How does an antibody grip a surface that is partly greasy and partly polar? The site on this target, a DUF2493 domain-containing protein from Runella, spans a helix, the loop after it and a neighbouring strand. Methionine, valine, leucine and tyrosine lie there among charged side chains, hydroxyls and backbone groups, so a binder must cover nonpolar surface without stranding polar atoms.

The target sequence: MRTAIIGTRTANTKHYTQLCKMCDVLATLGGITEVISGGASGADALAERYAKENGLKITVIPADWKTHGKAAGPMRNTEIIEACDQVVALWDGKSTGTADTIRKAKQAGKQVYILRYDETPKVGEQMTLF

The starting antibody Fv, with heavy and light variable domains: VH: QVQLQQSDAELVKPGASVKISCKASGYTFTILAFHWVKQKPEQGLEWIGYILVYFGRTKYNEKFKGKATLTADKSSSTAYMQLNSLTSEDSAVYFCKMDPPDYWGQGTTLTVSS VL: DIVMTQSQKFMSTSLGNRVSVTCKASQNVGNALAWFQQKPGQSPKTLIYSATKRASGVPDRFTGSGSGTDFTLTINNVQSEDLAEYFCQQFNPNQQTFGGGTKLEIK

Backbone model:
């Protein structure tokens, strides 16, 4: 499946381990044929790292700020959603750009896996992302 | 370290239902999938389906739609498979498998006898 | 359905020999293939994943090779504990299928 890995620009190497676990699960559930990234920092950089370390095809869809100005981000996010079959999102719960891409993916009927990294597990809870 | 403990062997009558459990222990909970696999004597292995416990997403082999129902309980780290409308063709050993990492349960023998 | 064919149901060998178990897919599955060992009366154990990668704790005398439609599990320096049945599995997003198995006997 073509897999868009999106998220907040504040995502960093601490979040990479859980991103890898999610992608490894997806590899056993139909595989990942291609990683799609927005070319920005944070989650996008982690997406490109994952593709490189695992020998996966990478497609980078950067925003065209020169042509579209303020609209470049939202338009790029639409292109990312059109190019993928499923989405993994590294989200701090605050980024509006990541929220926009998540909303578009859900509206397009695509599976979205949200890895929130601003949440602390409840005491005694065994299931956590981080 | 990590163990998958399946429920005990079952002897049931045709037409009944059974629910097989698979409890994971010995790790810090993360993203995982539980797969279920059927093995009959002198036959190969058949994949039944999976459940993504954290997301609640299921996928079934077309052959097992309507036969099997996969559920999970996050609080007890337990996956379940219910088999309905049992016939002698459902007599088999059923395995759960956890990914990642790749661990197998010990198997649960189901015997459907009139 | 993607059919996985293991053409040899039985193989016999001696300690220290090299043996190869083959698996053929009816369609291209890329590297989405695993090998399992099942000893009598036991659950399966994963040996190889992604066609060529050894699972943790698997001796390096087990090697996987191939891609696409033709795959091989090679066991070098066969040991007595290698008495088992060996299965391949492919990972299609809608259906995962197993080969019929190859039983290895050790003289």
């Amino acid at each position: 499946m073509r897999t868009a890995i999106i998220g907040t620009r504040t995502a960093n190497t601490k979040h990479y381990t859980q991103l890898c676990k999610m992608c490894d699960v997806l590899a056993t559930l139909g595989g990942i044929t291609e990683v799609i990234s927005g070319g920005a920092s944070g989650a996008d950089a982690l997406a490109e790292r994952y593709a490189k370390e695992n020998g996966l095809k990478i497609t980078v869809i950067p925003a065209d700020w020169k042509t579209h100005g303020k609209a470049a981000g939202p338009m790029r996010n639409t292109e990312i959603i059109e190019a993928c079959d499923q989405v993994v999102a590294l989200w701090d719960g605050k980024s509006t750009g990541t929220a926009d891409t998540i909303r578009k993916a859900k509206q397009a009927g695509k599976q979205v896996y949200i890895l929130r990294y601003d949440e602390t597990p409840k005491v005694g809870e065994q299931m956590t992302l981080f | 370290q990590v163990q998958l403990q399946q429920s005990d062997a079952e002897l049931v009558k045709p037409g009944a239902s059974v629910k097989i459990s698979c409890k994971a222990s010995g790790y810090t909970f993360t993203i995982l999938a539980f797969h279920w696999v059927k093995q009959k004597p002198e036959q190969g292995l058949e994949w039944i389906g999976y459940i993504l416990v954290y997301f609640g997403r299921t996928k079934y082999n077309e052959k097992f739609k309507g036969k099997a129902t996969l559920t999970a309980d996050k609080s007890s780290s337990t996956a379940y498979m219910q088999l309905n409308s049992l016939t002698s063709e459902d007599s088999a050993v059923y395995f759960c498998k956890m990914d990642p990492p790749d661990y197998w349960g010990q198997g649960t023998t189901l015997t459907v006898s009139s | 359905d993607i059919v996985m064919t293991q053409s040899q149901k039985f193989m016999s060998t001696s300690l220290g020999n090299r043996v190869s178990v083959t698996c053929k897919a009816s369609q291209n599955v890329g590297n989405a293939l695993a090998w399992f060992q099942q000893k009598p009366g036991q659950s399966p154990k994963t040996l190889i994943y992604s066609a060529t990668k050894r699972a943790s704790g698997v001796p390096d005398r087990f090697t996987g090779s191939g891609s696409g439609t033709d795959f091989t599990l090679t066991i070098n320096n066969v040991q007595s504990e290698d008495l088992a049945e060996y299965f391949c599995q492919q990972f299609n997003p809608n259906q995962q299928t197993f080969g019929g198995g190859t039983k290895l006997e050790i003289k």

All structures and binding effects described here come from computation, not from experiment. Antibody residues carry H: or L: for the heavy or light chain, and target residues have no prefix. Numbering runs sequentially along each chain and follows no antibody scheme. Each mutant is compared with the parent, the best design up to that point.

What happens when H:Phe29 changes to Met? This CDR-H1 phenylalanine makes no consistent contact with the target. The mutant scores below the parent, and its position on the target is uncertain. The contacts offer no explanation, though the ring may help hold the loop in shape.

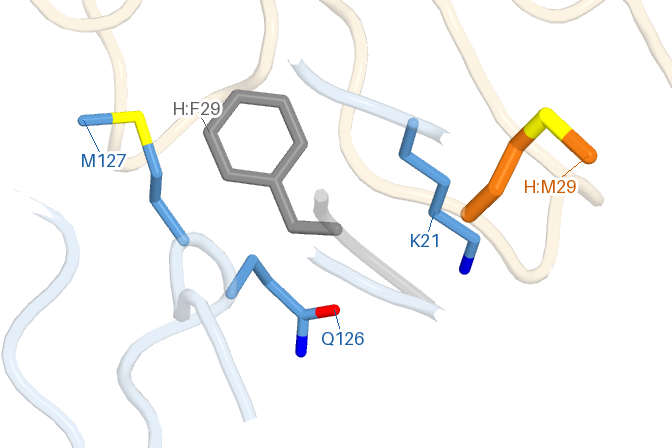
H:Phe29 to Met, overlaid on the parent's pose near Lys21, Gln126 and Met127, with the old side chain gray, the new one orange and target residues blue. Throughout, dashed lines are the polar contacts of just the one model drawn; the text goes by what most predictions agree on, which may be fewer bonds.

How does H:Pro100 to Tyr fare? The proline, in CDR-H3, rests against Val25 of the target helix. The mutant underperforms in silico and cannot be placed reliably. Proline is compact and stiffens the backbone, so tyrosine may both loosen this short loop and crowd the helix.

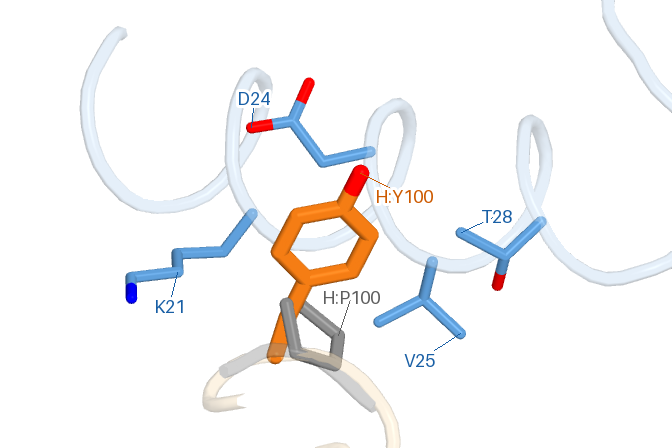
H:Pro100 to Tyr, with Lys21, Asp24, Val25 and Thr28.

What about H:Ala33 to Phe? This CDR-H1 alanine just grazes Val25 and Leu29. The substitution is expected to hurt badly, and no dependable binding arrangement emerges. Light contact need not mean spare room: a phenyl ring probably overfills a space that suits a methyl group.

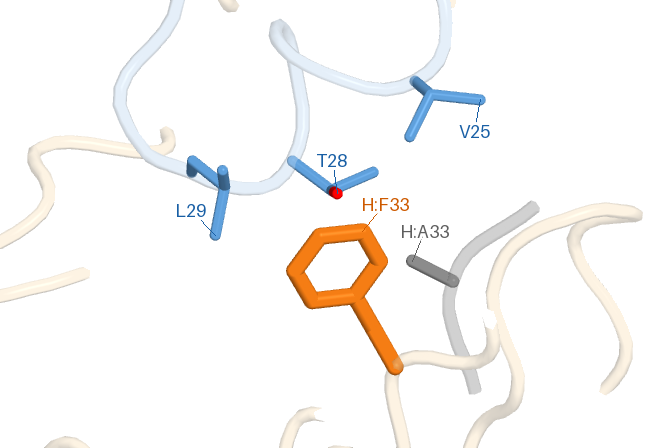
H:Ala33 to Phe, with Val25, Thr28 and Leu29.

What is the effect of H:Tyr27 to Arg? The tyrosine, early in CDR-H1, has no lasting contact with the target. The mutant ranks about level with the parent and is not kept. Arginine finds no regular partner either, which probably explains why so large a chemical change matters so little.

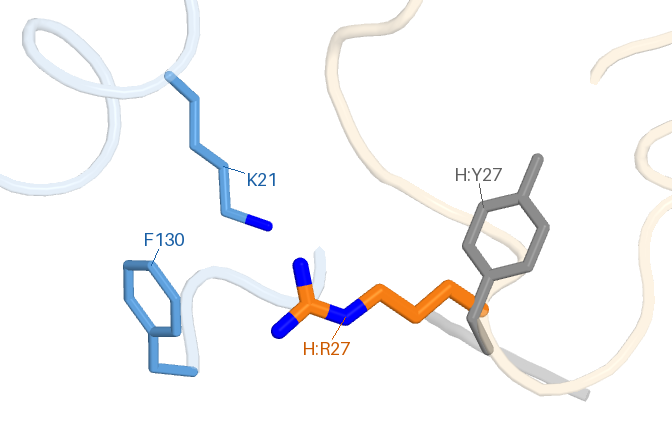
H:Tyr27 to Arg, with Lys21 and Phe130.

And H:Val53 to Tyr? The valine lies between CDR-H2 residues that touch the target, but does not engage it steadily itself. The mutant is inferior by the score, and its placement is doubtful. No lost contact accounts for this; a bulky ring might disturb the loop that presents those neighbours.

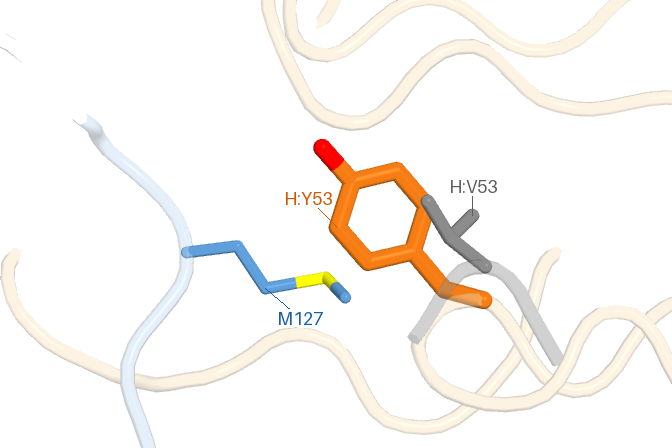
H:Val53 to Tyr, overlaid on the parent's pose, with Met127.

What follows from H:Tyr50 to Pro? At the start of CDR-H2, the tyrosine lies against Leu29. The mutant scores far below the parent, with no trustworthy model of the complex. Losing the broad ring probably uncovers the leucine, and proline, which lacks a backbone NH, may also distort the antibody's strand.

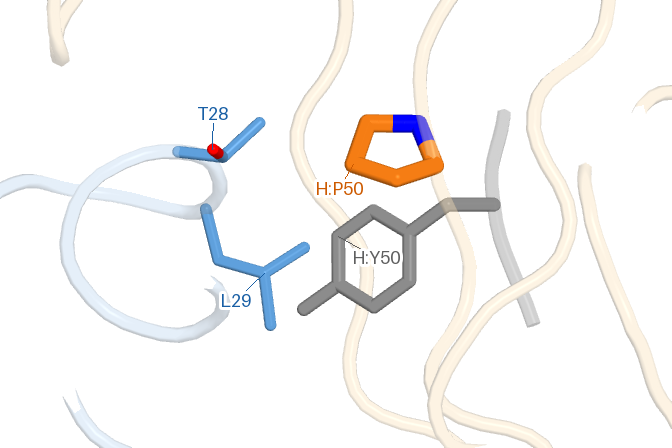
H:Tyr50 to Pro, with Thr28 and Leu29.

How does H:Tyr50 to Lys compare? Here the ring beside Leu29 gives way to a long, positively charged chain. This mutant ranks much lower than the parent and has no well-defined position on the target. A flexible chain is probably a poor stand-in for a flat ring, and burying a charge beside leucine would add to the cost.

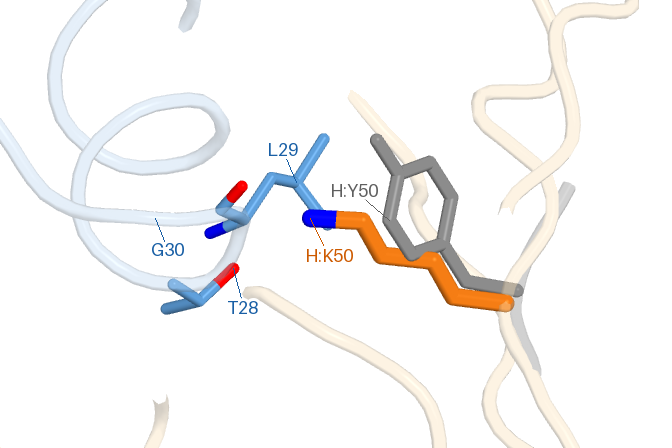
H:Tyr50 to Lys, overlaid on the parent's pose, with Thr28, Leu29 and Gly30.

What does H:Leu52 to Ile do? This CDR-H2 leucine touches both Leu29 and Tyr113. The two designs score about the same, so leucine stays. Isoleucine reaches the same partners, suggesting that either branching pattern serves. Elsewhere, H:Arg57 gains packing against Tyr113, while H:Ile31 loses Val25 and L:Gln96 loses its hydrogen bond to the Thr28 backbone.

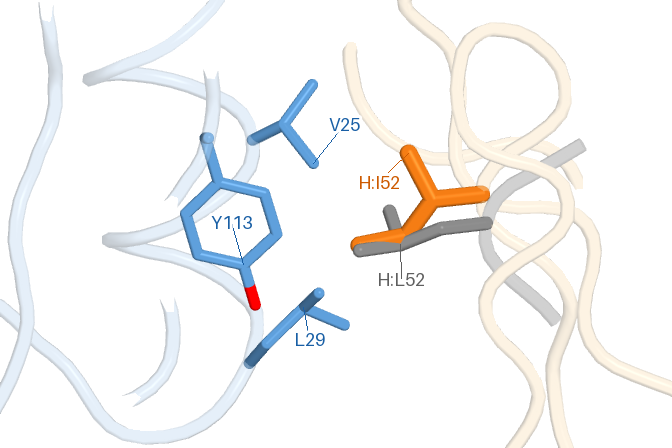
H:Leu52 to Ile, with Val25, Leu29 and Tyr113.

What comes of H:Ile31 to Phe? The CDR-H1 isoleucine nestles against Met22, Val25 and Leu129. The mutant underperforms the parent in silico, and the modelling cannot settle where it binds. Both side chains are nonpolar, so shape is a likelier cause: this ring may fit poorly in the way this parent sits on the target.

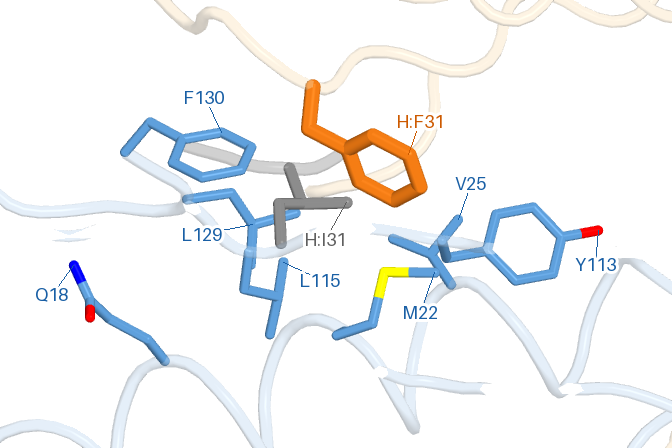
H:Ile31 to Phe, with surrounding residues including Met22, Val25 and Leu129.

Where does H:Tyr50 to Gln rank? It exchanges the ring that meets Leu29 for a neutral amide. The mutant is far inferior by the score, again without a reliable placement. Glutamine has neither lysine's charge nor proline's backbone constraint, so the simplest reading of all three results is that the tyrosine's aromatic surface is what is missed.

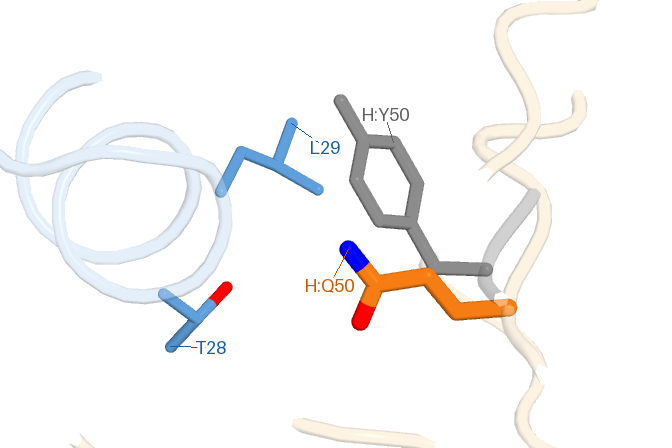
H:Tyr50 to Gln, with Thr28 and Leu29.

What happens with H:Asp99 to Glu? The aspartate, in CDR-H3, lies against Thr28 without a hydrogen bond to it. The mutant scores above the parent and takes its place. Glutamate keeps the contact and adds a hydrogen bond to Thr28, while H:Thr30 comes to touch Met127. A better-placed polar group beside the threonine is a plausible source of the gain.

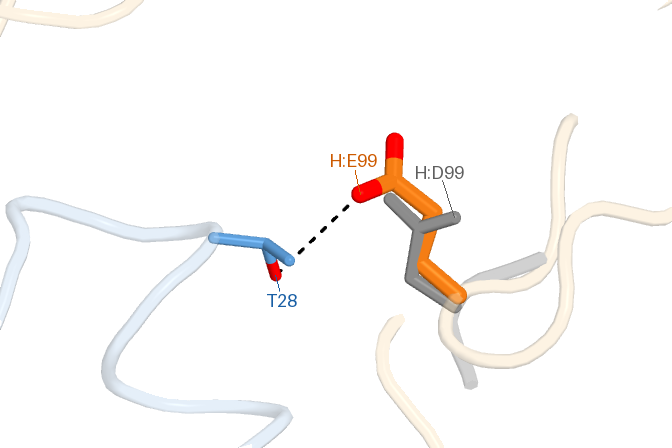
H:Asp99 to Glu, with Thr28.

How do H:Arg57 to Ile, L:Ala32 to Val and L:Phe91 to Tyr fare together? In the parent, the CDR-H2 arginine hydrogen-bonds to Gln111 and Tyr113 and also leans on Gln111. The CDR-L1 alanine has no regular target contact, and the CDR-L3 phenylalanine only brushes Thr28. The triple mutant outperforms the parent in silico, and all three substitutions are carried forward.

The antibody shifts on the target. H:Ile57 makes nonpolar contact with Tyr113, L:Val32 meets Gly30, and L:Tyr91 lies against Thr28 and Gly30, forming a backbone-to-backbone hydrogen bond with the glycine. H:Ile31 gains Lys21, H:Tyr54 gains Leu115 and L:Pro93 gains Leu29, while H:Phe29 loses a contact it had picked up with Lys21 and H:Ile31 leaves Leu129. Glycine allows a close approach, and a snugger light chain may outweigh the arginine's lost hydrogen bonds, but no single substitution can be credited.

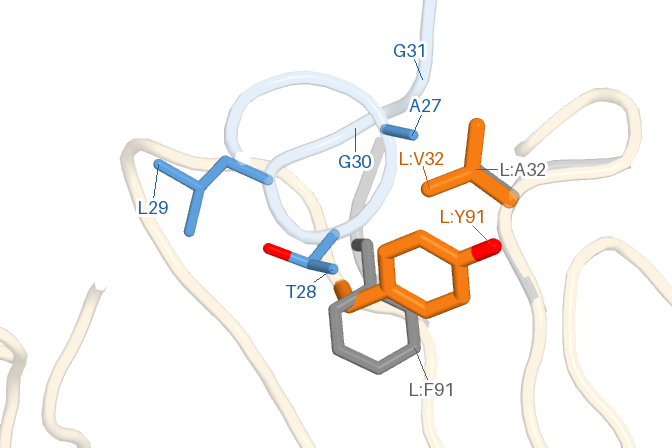
L:Phe91 to Tyr and L:Ala32 to Val, with the parent overlaid on the mutant's pose, beside the target stretch from Ala27 to Gly31.

What about H:Glu99 to Asn? The glutamate both touches Thr28 and hydrogen-bonds to it. The substitution is expected neither to help nor to hurt appreciably, and glutamate remains. Asparagine preserves both interactions although it is shorter and uncharged. This suggests that the hydrogen bond, which aspartate lacked, matters more than length or charge.

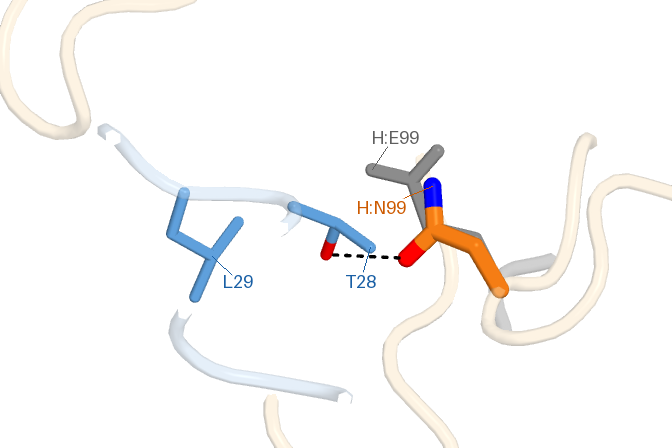
H:Glu99 to Asn, with Thr28 and Leu29.

How does H:Ile31 to Tyr turn out? In the current parent, the isoleucine contacts Lys21 and Met22. The mutant ranks higher and becomes the parent. Tyrosine keeps both partners, and H:Tyr54 now reaches Met22 as well. A ring could cover more of the methionine and of the lysine's hydrocarbon stem. Phenylalanine hurt here before the antibody shifted, so the difference could lie in the new setting, the hydroxyl or both.

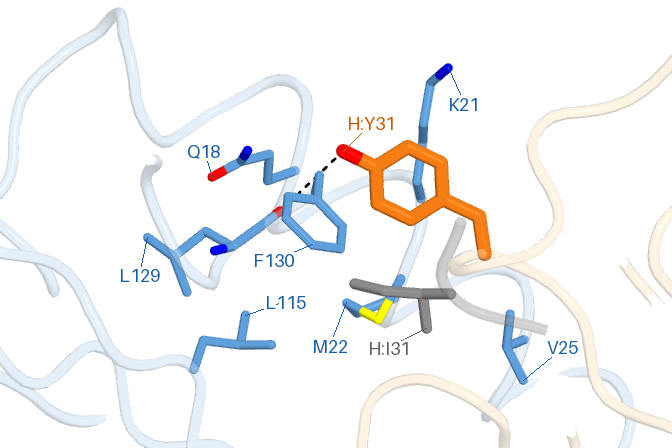
H:Ile31 to Tyr, with surrounding residues including Lys21, Met22 and Val25.

What is the result of H:Phe29 to Asp? In this parent the phenylalanine has no persistent target partner. The mutant scores roughly even with it and is set aside. Aspartate touches Lys21 and forms a salt bridge with it, but H:Lys59 loses a hydrogen bond to Gln111. The changes may offset each other, and a salt bridge exposed to water often yields little. Why aspartate is tolerated when methionine hurt an earlier parent is unclear.

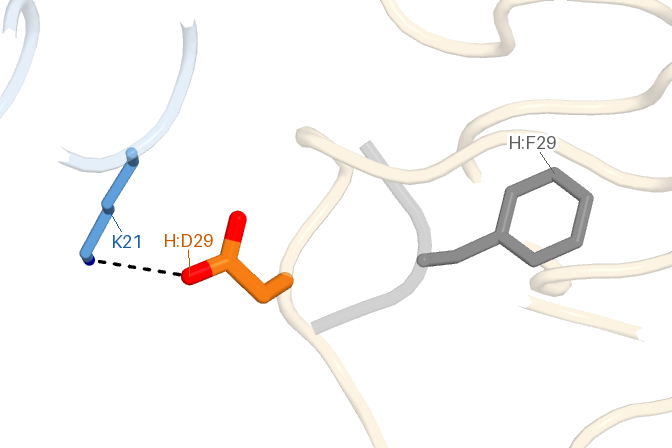
H:Phe29 to Asp, with the parent overlaid on the mutant's pose, beside Lys21.

And L:Gln96 to Met? This CDR-L3 glutamine now makes only glancing contact with Leu29. The mutant is on a par with the parent by the score, so glutamine stays. Methionine lies more fully against Leu29, as suits a nonpolar side chain, but the hydrogen bond from H:Lys59 to Gln111 is lost here too, perhaps cancelling any benefit.

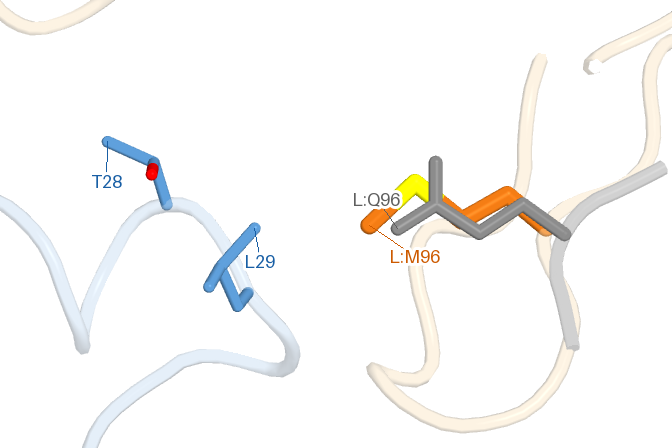
L:Gln96 to Met, with Thr28 and Leu29.

Which design comes out best overall? It is the one combining H:Ile31 to Tyr, H:Arg57 to Ile, H:Asp99 to Glu, L:Ala32 to Val and L:Phe91 to Tyr. It scores far above the starting antibody, although its predicted interface carries only moderate confidence.

Its sequence: VH: QVQLQQSDAELVKPGASVKISCKASGYTFTYLAFHWVKQKPEQGLEWIGYILVYFGITKYNEKFKGKATLTADKSSSTAYMQLNSLTSEDSAVYFCKMEPPDYWGQGTTLTVSS VL: DIVMTQSQKFMSTSLGNRVSVTCKASQNVGNVLAWFQQKPGQSPKTLIYSATKRASGVPDRFTGSGSGTDFTLTINNVQSEDLAEYFCQQYNPNQQTFGGGTKLEIK

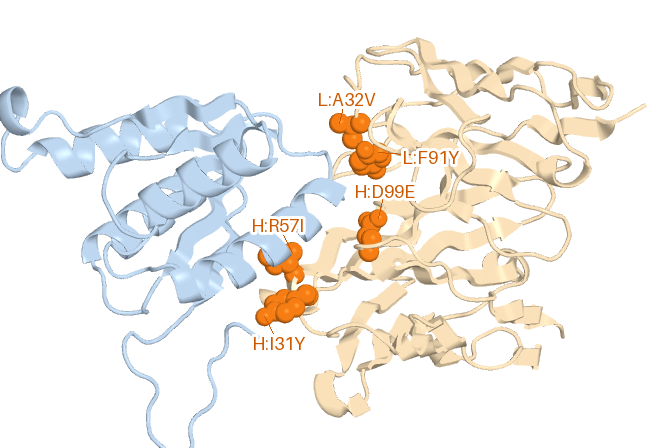
The whole final complex, with the target pale blue, the antibody pale orange and the side chains that differ from the start as orange spheres.

What, then, does this target want from a binder? The predictions favor nonpolar cover over Leu29 and Tyr113, with tyrosine at H:50 and leucine or isoleucine at H:52. Around Met22 they favor the rings of H:Tyr31, H:Tyr54 and H:Phe55; the latter two also reach Leu115, and H:Tyr54 hydrogen-bonds to the Arg116 backbone. Against the helix they favor compact H:Pro100, next to a side chain at H:99 that hydrogen-bonds to Thr28, either glutamate or asparagine. H:Ile57 at Tyr113, with L:Val32 and L:Tyr91 at Gly30, is favored as a set. In the model, H:Lys59 at Gln111 and L:Pro93 at Met1 and Leu29 complete the interface.

The predictions weigh most heavily against replacing H:Tyr50 with proline or a flexible polar chain, and against phenylalanine at H:33. They also disfavor tyrosine at H:53 or H:100 and, in the starting antibody, methionine at H:29 or phenylalanine at H:31. An added salt bridge or nonpolar contact brings no predicted gain in the mutants that also lose a hydrogen bond elsewhere, so each substitution is best judged by what happens across the whole interface.